User: How can an antibody grip a helical surface on a putative bacterial adenylyl-sulfate kinase where oily side chains, which favor burial, sit among charged ones that need water or a partner?

The target is: MVIWMTGISGAGKTTIANSIIKSYKHKFPNLVNLDGDVIRQMYEDDLGYEEKDRIRQIKRIQKLCLFLENQNLIVIVSALYSNTELMDWNRKNFSEYFEIYLKATIDLVKERDPKGIYEKFAKGEEKNLVGLDIAWHEPKKPNLVIDMDKTKSFSDVKKNIIKNLHFLK

The starting Fv is: VH: EVQLVQSGAEVKKPGESLKISCKGSGYNITWSFIGWVRQMPGKGLEWMGIIIPDLSLTRYSPSFQGQVTISADKSITTAYLQWSSLKASDTAMYYCARFDLIKGFDYWGQGTLVTVSS VL: DIVMTQTPLSSPVTLGQPASISCRSSQSVTDSRVFIDLSWLQQRPGQPPRLLIYDADFRASGVPDRFSGSGAGTDFTLKISRVEAEDVGVYYCMQDYVFPLTFGGGTKVEIK

Predicted complex (target, then binder):
């Protein structure tokens, strides 16, 4: 099973994925977390942030997910970049697929700024940020959309996600 | 700076066991694949299998399934290729290589020549 | 299994002249408009293979720009614009679209 979380930087993907792992890894030892930022670090940051390299980053994650799913692992993915073709590929190729969109406005993620990247962008120290100088392409067919601007806590977001994931029963 | 260093050449007799090694350095082995490739004398390249050492997850080529064992020890960043009973037809050069799901085999070991003769 | 067929088997070339190597797959190695799961390797005499090209047309780090790849679907080409003495060796294409991973039979480039 592949559970794919997407959304712009600062929407809460990493925080929520880590919280789900922390709560459920002991019940589901085959539960694994693939964070897109961690995958970049593992490959010595060989890919940049322009669109061609963002697509290649998703390709890398997708092929890893295929291998892991075939080994009966349950894979939670935190990945930013999205387009129709990449998401359609996921739906066609994973045997069990659940897509979660963490929807957040630019104003919300600038306020949170957990990585400091929006502050660096404002100072001219950062480039190629999706939602600012690169267009954000919302997923067209997510199984679950969570409006992060309207949520009161990450605990409520996690509860909503858990309610929709049947493997946690 | 990425390096894969293989164990030295081996001369064996049919029926003997063998385990050859591939030690990686200069990169993070977490979620990395290490593949094994055979090259018979004067022939092309043949994929034998891959392993993710951190997870001990393997995938074999159908031609090599049950013929060899691929394993790893992540604590020393080393992958292994192992035969329980060598055949004369196992005489070949054996390469380990890092497999990247986008780039393919991007870094290669120097090779281990295995000679099996009676 | 995807069969990779290379032509020619041998390519004798005069120094400074171009070389062109063809690779054909028995089925598409492009699953979507996003992927081309084809790479090219160079094996110089007595040496291990070296990555030249990945994603059909993207040069690996440290590969001279006289090497270029092209193609899509089932038909791929590696070109060397001006062959140098150091380019002597065997060139292999490889697909990583589906397991098992498969290589072409190789093309030997040699100097006339």
């Amino acid at each position: 099973m592949v559970i794919w979380m997407t959304g712009i930087s600062g929407a809460g993907k990493t925080t929520i994925a880590n919280s789900i792992i922390k709560s459920y890894k002991h019940k589901f030892p085959n539960l694994v977390n693939l964070d897109g930022d961690v995958i970049r670090q593992m490959y010595e940051d060989d890919l940049g942030y322009e669109e061609k390299d963002r697509i290649r980053q998703i390709k890398r994650i997708q092929k890893l997910c295929l291998f892991l799913e075939n080994q009966n692992l349950i894979v939670i993915v935190s990945a930013l970049y999205s387009n129709t073709e990449l998401m359609d590929w996921n739906r066609k190729n994973f045997s069990e697929y659940f897509e979660i969109y963490l929807k957040a406005t630019i104003d919300l993620v600038k306020e949170r700024d957990p990585k400091g990247i929006y502050e660096k962008f404002a100072k001219g120290e950062e480039k190629n940020l999706v939602g600012l100088d690169i267009a954000w392409h919302e997923p067209k067919k997510p199984n679950l959309v969570i409006d992060m601007d309207k949520t009161k806590s990450f605990s409520d977001v996690k509860k909503n996600i858990i309610k929709n994931l049947h493997f946690l029963k | 700076e990425v390096q894969l260093v293989q164990s030295g050449a081996e001369v064996k007799k049919p029926g003997e066991s063998l385990k050859i090694s591939c030690k990686g350095s200069g990169y993070n082995i977490t979620w990395s694949f290490i593949g094994w490739v055979r090259q018979m004398p004067g022939k092309g390249l043949e994929w034998m299998g891959i392993i993710i050492p951190d997870l001990s997850l393997t995938r074999y080529s159908p031609s090599f399934q049950g013929q060899v064992t691929i394993s790893a020890d992540k604590s020393i960043t080393t992958a292994y290729l192992q035969w329980s009973s060598l055949k004369a037809s196992d005489t070949a050069m054996y390469y380990c290589a890092r497999f990247d799901l986008i780039k393919g085999f991007d870094y290669w070991g120097q090779g281990t020549l295995v000679t099996v003769s009676s | 299994d995807i069969v990779m067929t290379q032509t020619p088997l041998s390519s004798p070339v005069t120094l400074g002249q171009p070389a062109s190597i063809s690779c054909r797959s028995s089925q598409s190695v492009t699953d979507s408009r996003v992927f081309i799961d084809l790479s090219w390797l160079q094996q110089r005499p007595g040496q291990p293979p070296r990555l030249l090209i990945y994603d059909a047309d993207f040069r690996a780090s440290g590969v001279p720009d006289r090497f270029s790849g092209s193609g899509a679907g089932t038909d791929f080409t590696l070109k060397i614009s001006r062959v140098e003495a150091e380019d002597v060796g065997v060139y292999y294409c490889m697909q990583d679209y589906v397991f098992p991973l498969t290589f072409g039979g190789g093309t030997k480039v040699e100097i006339k």

Expert: It has to match both shape and charge. All structures and effects here are computed, not measured. Each candidate is compared with the parent, the best design so far. Numbering is sequential along each chain; antibody residues are marked heavy or light, and all others are the target's.

User: What does glutamate in place of heavy Trp31 do?

Expert: Computed binding goes down sharply. This CDR-H1 tryptophan covers Val32, Leu34, Ile39, Met42, Leu64 and Leu68. The candidate has no reliable pose, but a charged side chain probably suits that oily patch poorly.

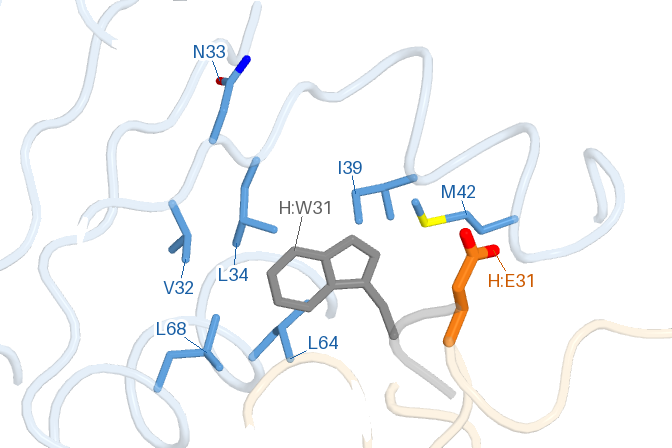
Glutamate (orange) in place of heavy Trp31 (gray), overlaid on the parent's pose near target Ile39, Met42 and Leu64 (blue). Each close-up shows one of several predicted models, with close polar atoms joined by dashes; the text follows the consensus of the predictions, so the two can differ.

User: And alanine in place of heavy Leu55, with serine in place of light Phe99?

Expert: Predicted affinity is lower. The leucine only grazes Leu68, while the phenylalanine rests against Phe67. Both replacements remove nonpolar surface, but neither is tested alone, and the candidate cannot be placed confidently.

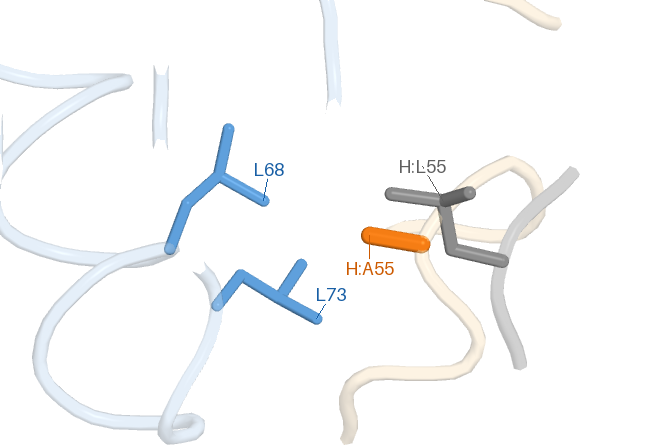
Alanine in place of heavy Leu55, overlaid on the parent's pose near Leu68 and Leu73.

User: What about glutamate in place of light Phe35?

Expert: Computed binding goes far down. The CDR-L1 ring lies against Lys59. Glutamate could in principle pair with lysine, yet no dependable pose emerges, suggesting that the ring's packing matters more.

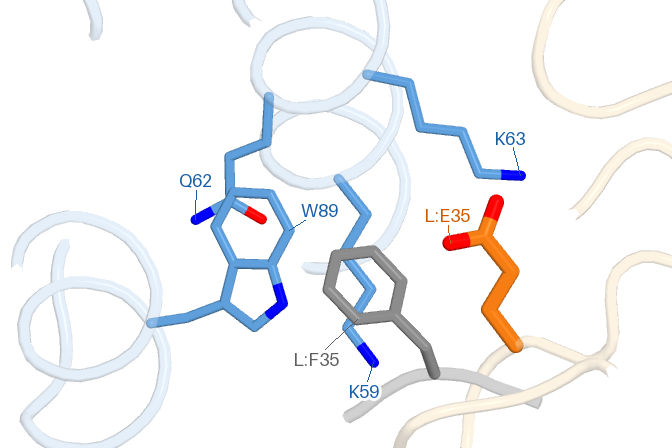
Glutamate in place of light Phe35, near Lys59 and Trp89.

User: And asparagine in place of heavy Trp31?

Expert: Predicted affinity is much lower, and the pose is uncertain. Asparagine is neutral, so the likely problem it shares with glutamate is the loss of a broad ring over the hydrophobic patch.

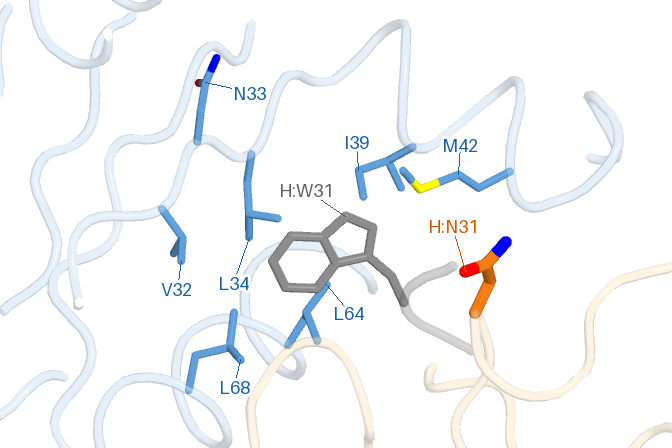
Asparagine in place of heavy Trp31, overlaid on the parent's pose near Ile39, Met42 and Leu64.

User: How does leucine in place of light Val34 fare?

Expert: Computed binding goes up greatly, and this becomes the parent. Valine has no stable contact, whereas the longer leucine reaches Ile55. Heavy Val2, Thr58 and Arg98 also gain contacts, so better overall seating may contribute.

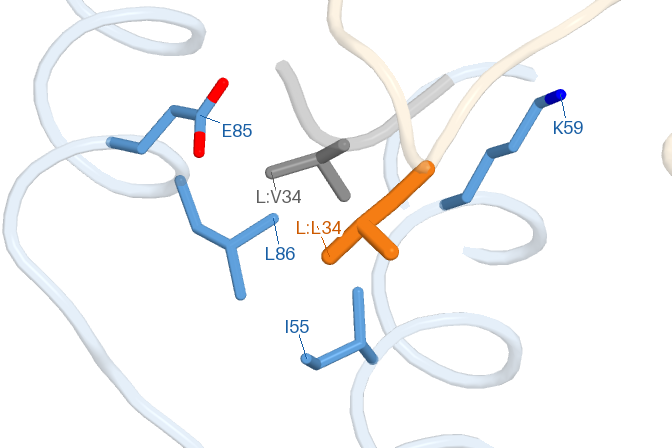
Leucine in place of light Val34, near Ile55 and Glu85.

User: What about asparagine in place of light Phe35?

Expert: Predicted affinity is far lower. Phenylalanine touches both Ile55 and Lys59 in this parent, and asparagine keeps only Lys59. Heavy Arg98 also loses its salt bridge to Glu44. As with glutamate, a smaller polar group seems a poor substitute for the ring.

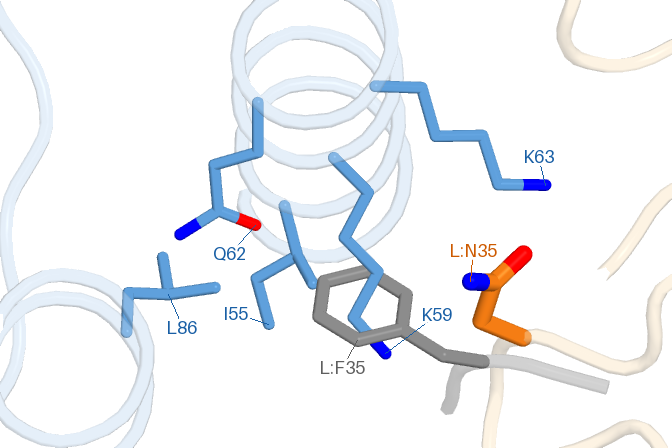
Asparagine in place of light Phe35, near Ile55 and Lys59.

User: And tyrosine in place of heavy Ile52?

Expert: Computed binding is essentially unchanged, so the parent stays. This CDR-H2 position trades Phe67 for Leu64 and Leu68, while heavy Trp31 loses Val32, Ile39 and Leu64. The gains and losses may cancel.

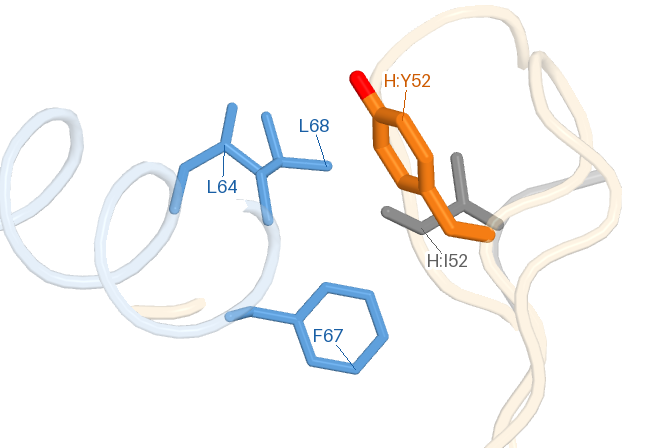
Tyrosine in place of heavy Ile52, near Leu64, Phe67 and Leu68.

User: What about valine in place of both heavy Ile102 and light Phe99?

Expert: Computed binding goes down steeply. The CDR-H3 isoleucine nestles against Leu47, Arg56, Lys59 and Arg60, whereas valine merely brushes Lys63. In CDR-L3, ring packing with Phe67 dwindles to a faint touch. Both valines may be too short, though their effects cannot be separated.

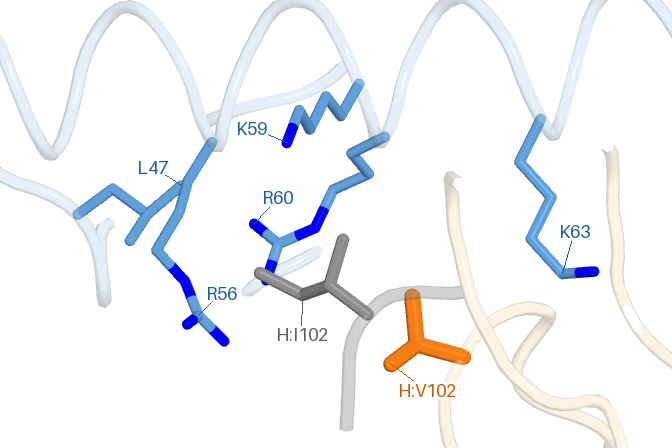
Valine in place of heavy Ile102, near Arg56, Lys59 and Arg60.

User: And glutamate in place of heavy Asp100, with valine in place of light Ile36?

Expert: Predicted affinity is much lower. Glutamate keeps the Tyr43 contact and the Arg60 salt bridge, and either light-chain residue only skims Lys59. Heavy Arg98 and Phe99 lose their hold on Tyr43, but other contacts form, so the size of the drop is not well explained.

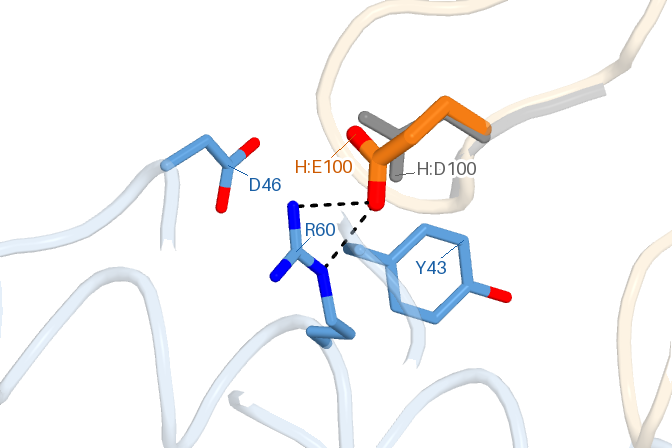
Glutamate in place of heavy Asp100, near Tyr43, Asp46 and Arg60.

User: What does tyrosine in place of light Phe35 do?

Expert: Predicted affinity is higher, and the replacement is carried forward. The ring keeps Lys59, exchanges Ile55 for Trp89 and gains a hydrogen bond to Gln62. Tyrosine probably helps because it adds a polar group without sacrificing aromatic packing.

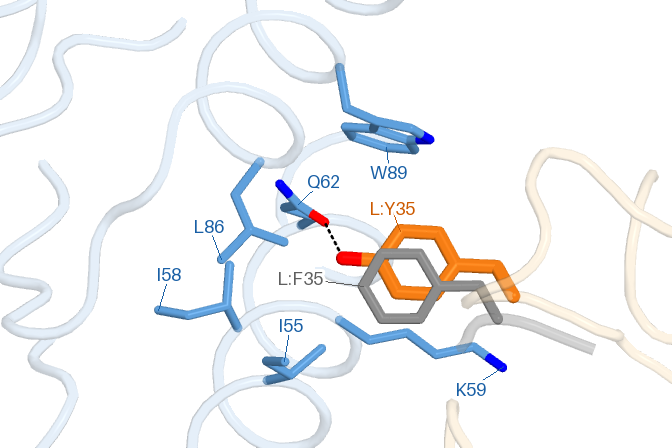
Tyrosine in place of light Phe35, near Lys59, Gln62 and Trp89.

User: And tyrosine in place of light Phe58?

Expert: Computed binding goes down. The CDR-L2 ring still lies against Arg56 and adds a hydrogen bond to it. However, heavy Thr58 and Arg59 lose hydrogen bonds to Gln71 and Asn70, which may outweigh the local gain.

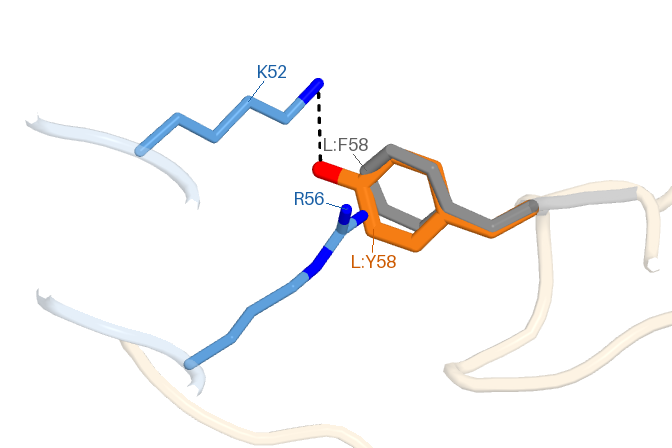
Tyrosine in place of light Phe58, near Lys52 and Arg56.

User: How about glycine in place of light Leu34?

Expert: Predicted affinity is far lower. Contacts with Ile55 and Glu85 vanish, and the pose shifts. Glycine lacks a side chain and loosens loops; together with valine's poorer showing, this suggests that the position needs reach.

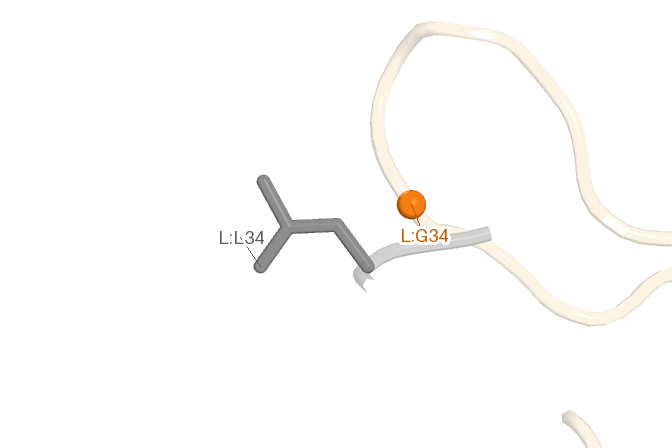
Glycine in place of light Leu34, with the parent overlaid on the new pose.

User: And tyrosine in place of both heavy Asp100 and light Asp55?

Expert: Computed binding goes down a long way. The heavy-chain aspartate pairs with Arg60, and the light-chain one with Arg56 and Lys59. The tyrosines instead hydrogen-bond to the Met42 backbone and Arg60, respectively. These bonds probably cannot replace the salt bridges, though each replacement's share is unknown.

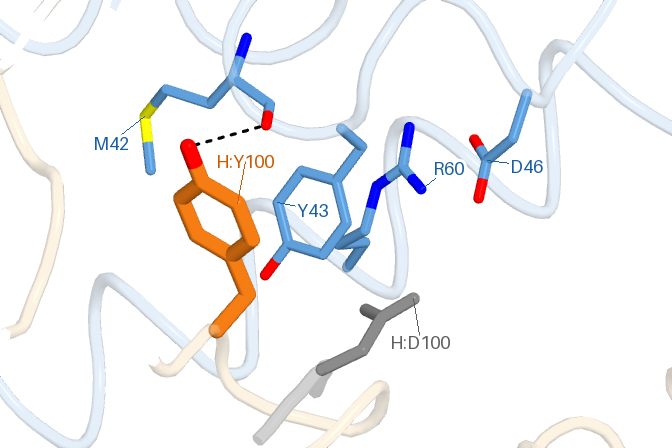
Tyrosine in place of heavy Asp100, near Met42, Tyr43 and Arg60.

User: What about phenylalanine in place of heavy Ser32?

Expert: Predicted affinity is much lower. Serine sits at the fringe of Met42 and Tyr43. A bulky ring may crowd that spot or distort CDR-H1, but there is no trustworthy pose to confirm either.

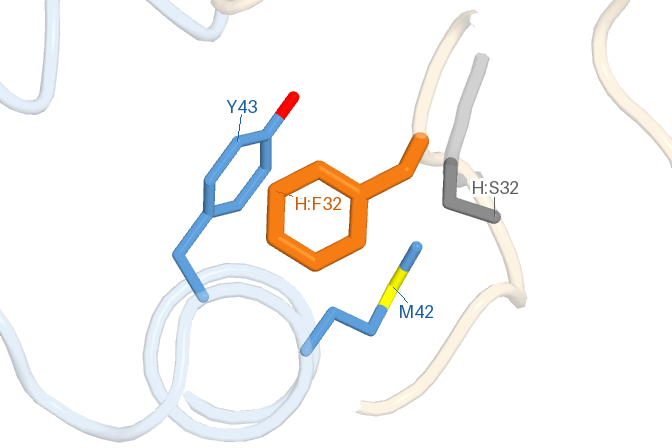
Phenylalanine in place of heavy Ser32, near Met42 and Tyr43.

User: And tryptophan in place of light Tyr54, with tyrosine in place of light Phe99?

Expert: Computed binding goes up, making this the parent. The framework tryptophan lies against Arg56, which the old tyrosine hardly reaches, and light Tyr99 retains Phe67. Light Asp31 gains a salt bridge to Lys92 as light Asp55 loses one to Arg56. Broader coverage of the arginine may help, but the credit belongs to the pair.

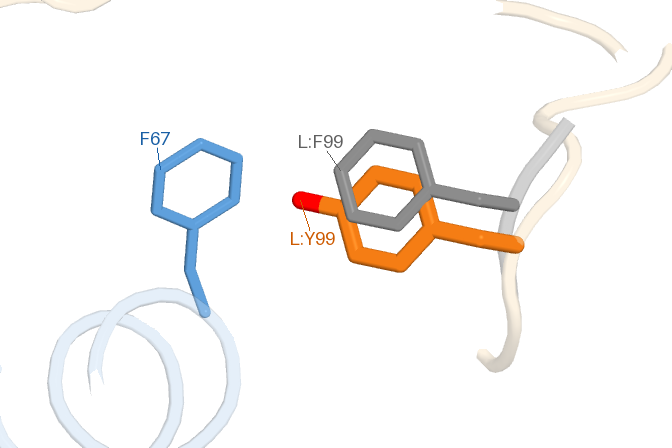
Tyrosine in place of light Phe99, near Phe67.

User: What does valine in place of light Asp37 do?

Expert: It sends computed binding sharply down. Aspartate forms a salt bridge with Lys63, which valine scarcely touches. The lysine's charge is probably left less well compensated within the interface.

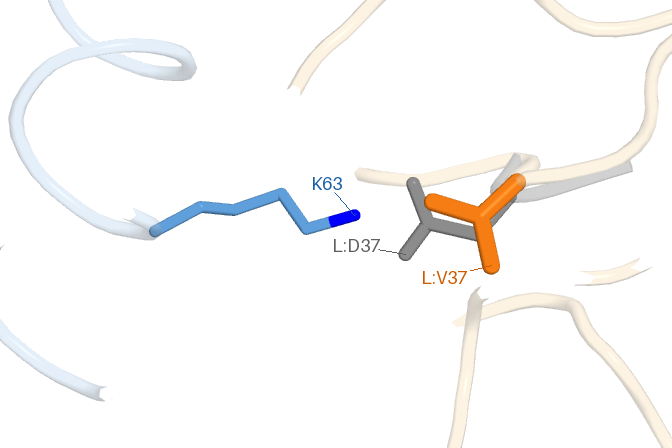
Valine in place of light Asp37, near Lys63.

User: And glutamate in place of heavy Arg98?

Expert: Predicted affinity is lower. This CDR-H3 arginine leans on Tyr43 and pairs with Glu44. Glutamate makes no lasting contact, plausibly because it is shorter and Glu44 repels it.

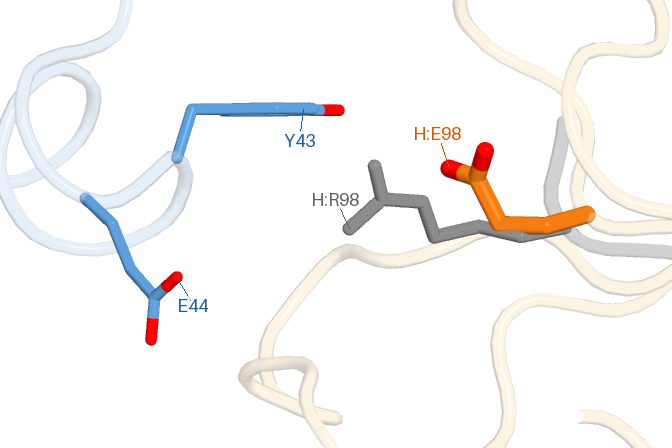
Glutamate in place of heavy Arg98, near Tyr43 and Glu44.

User: Which design is best overall?

Expert: The one combining light Leu34, Tyr35, Trp54 and Tyr99 with the original heavy chain. Its predicted affinity is far higher than the starting design's, and its interface is modelled confidently.

Its sequence is: VH: EVQLVQSGAEVKKPGESLKISCKGSGYNITWSFIGWVRQMPGKGLEWMGIIIPDLSLTRYSPSFQGQVTISADKSITTAYLQWSSLKASDTAMYYCARFDLIKGFDYWGQGTLVTVSS VL: DIVMTQTPLSSPVTLGQPASISCRSSQSVTDSRLYIDLSWLQQRPGQPPRLLIWDADFRASGVPDRFSGSGAGTDFTLKISRVEAEDVGVYYCMQDYVYPLTFGGGTKVEIK

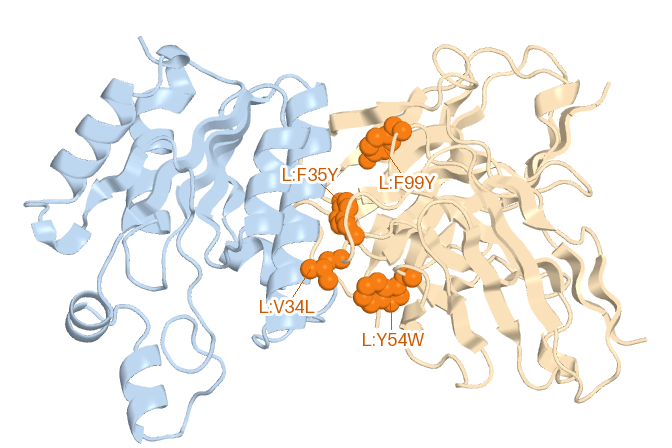
The final complex, with the target pale blue, the antibody pale orange and the replaced side chains as orange spheres.

User: So what does this target want from a binder?

Expert: The predictions favor a broad hydrophobic ring at heavy Trp31, with heavy Phe33, heavy Ile52 and light Tyr99 gathered around Phe67. They favor the reach of light Leu34 and an aromatic side chain at light position 35, preferably tyrosine. Heavy Ile102 and light Trp54 cover Arg56, though support for each comes from paired replacements.

They also favor complementary charges: light Asp37 and Asp96 against Lys63, heavy Asp100 against Arg60, and heavy Arg98 against Glu44. They disfavor swapping contact rings for small polar groups, shortening packing side chains, removing or reversing those charges, and putting a bulky ring at heavy Ser32.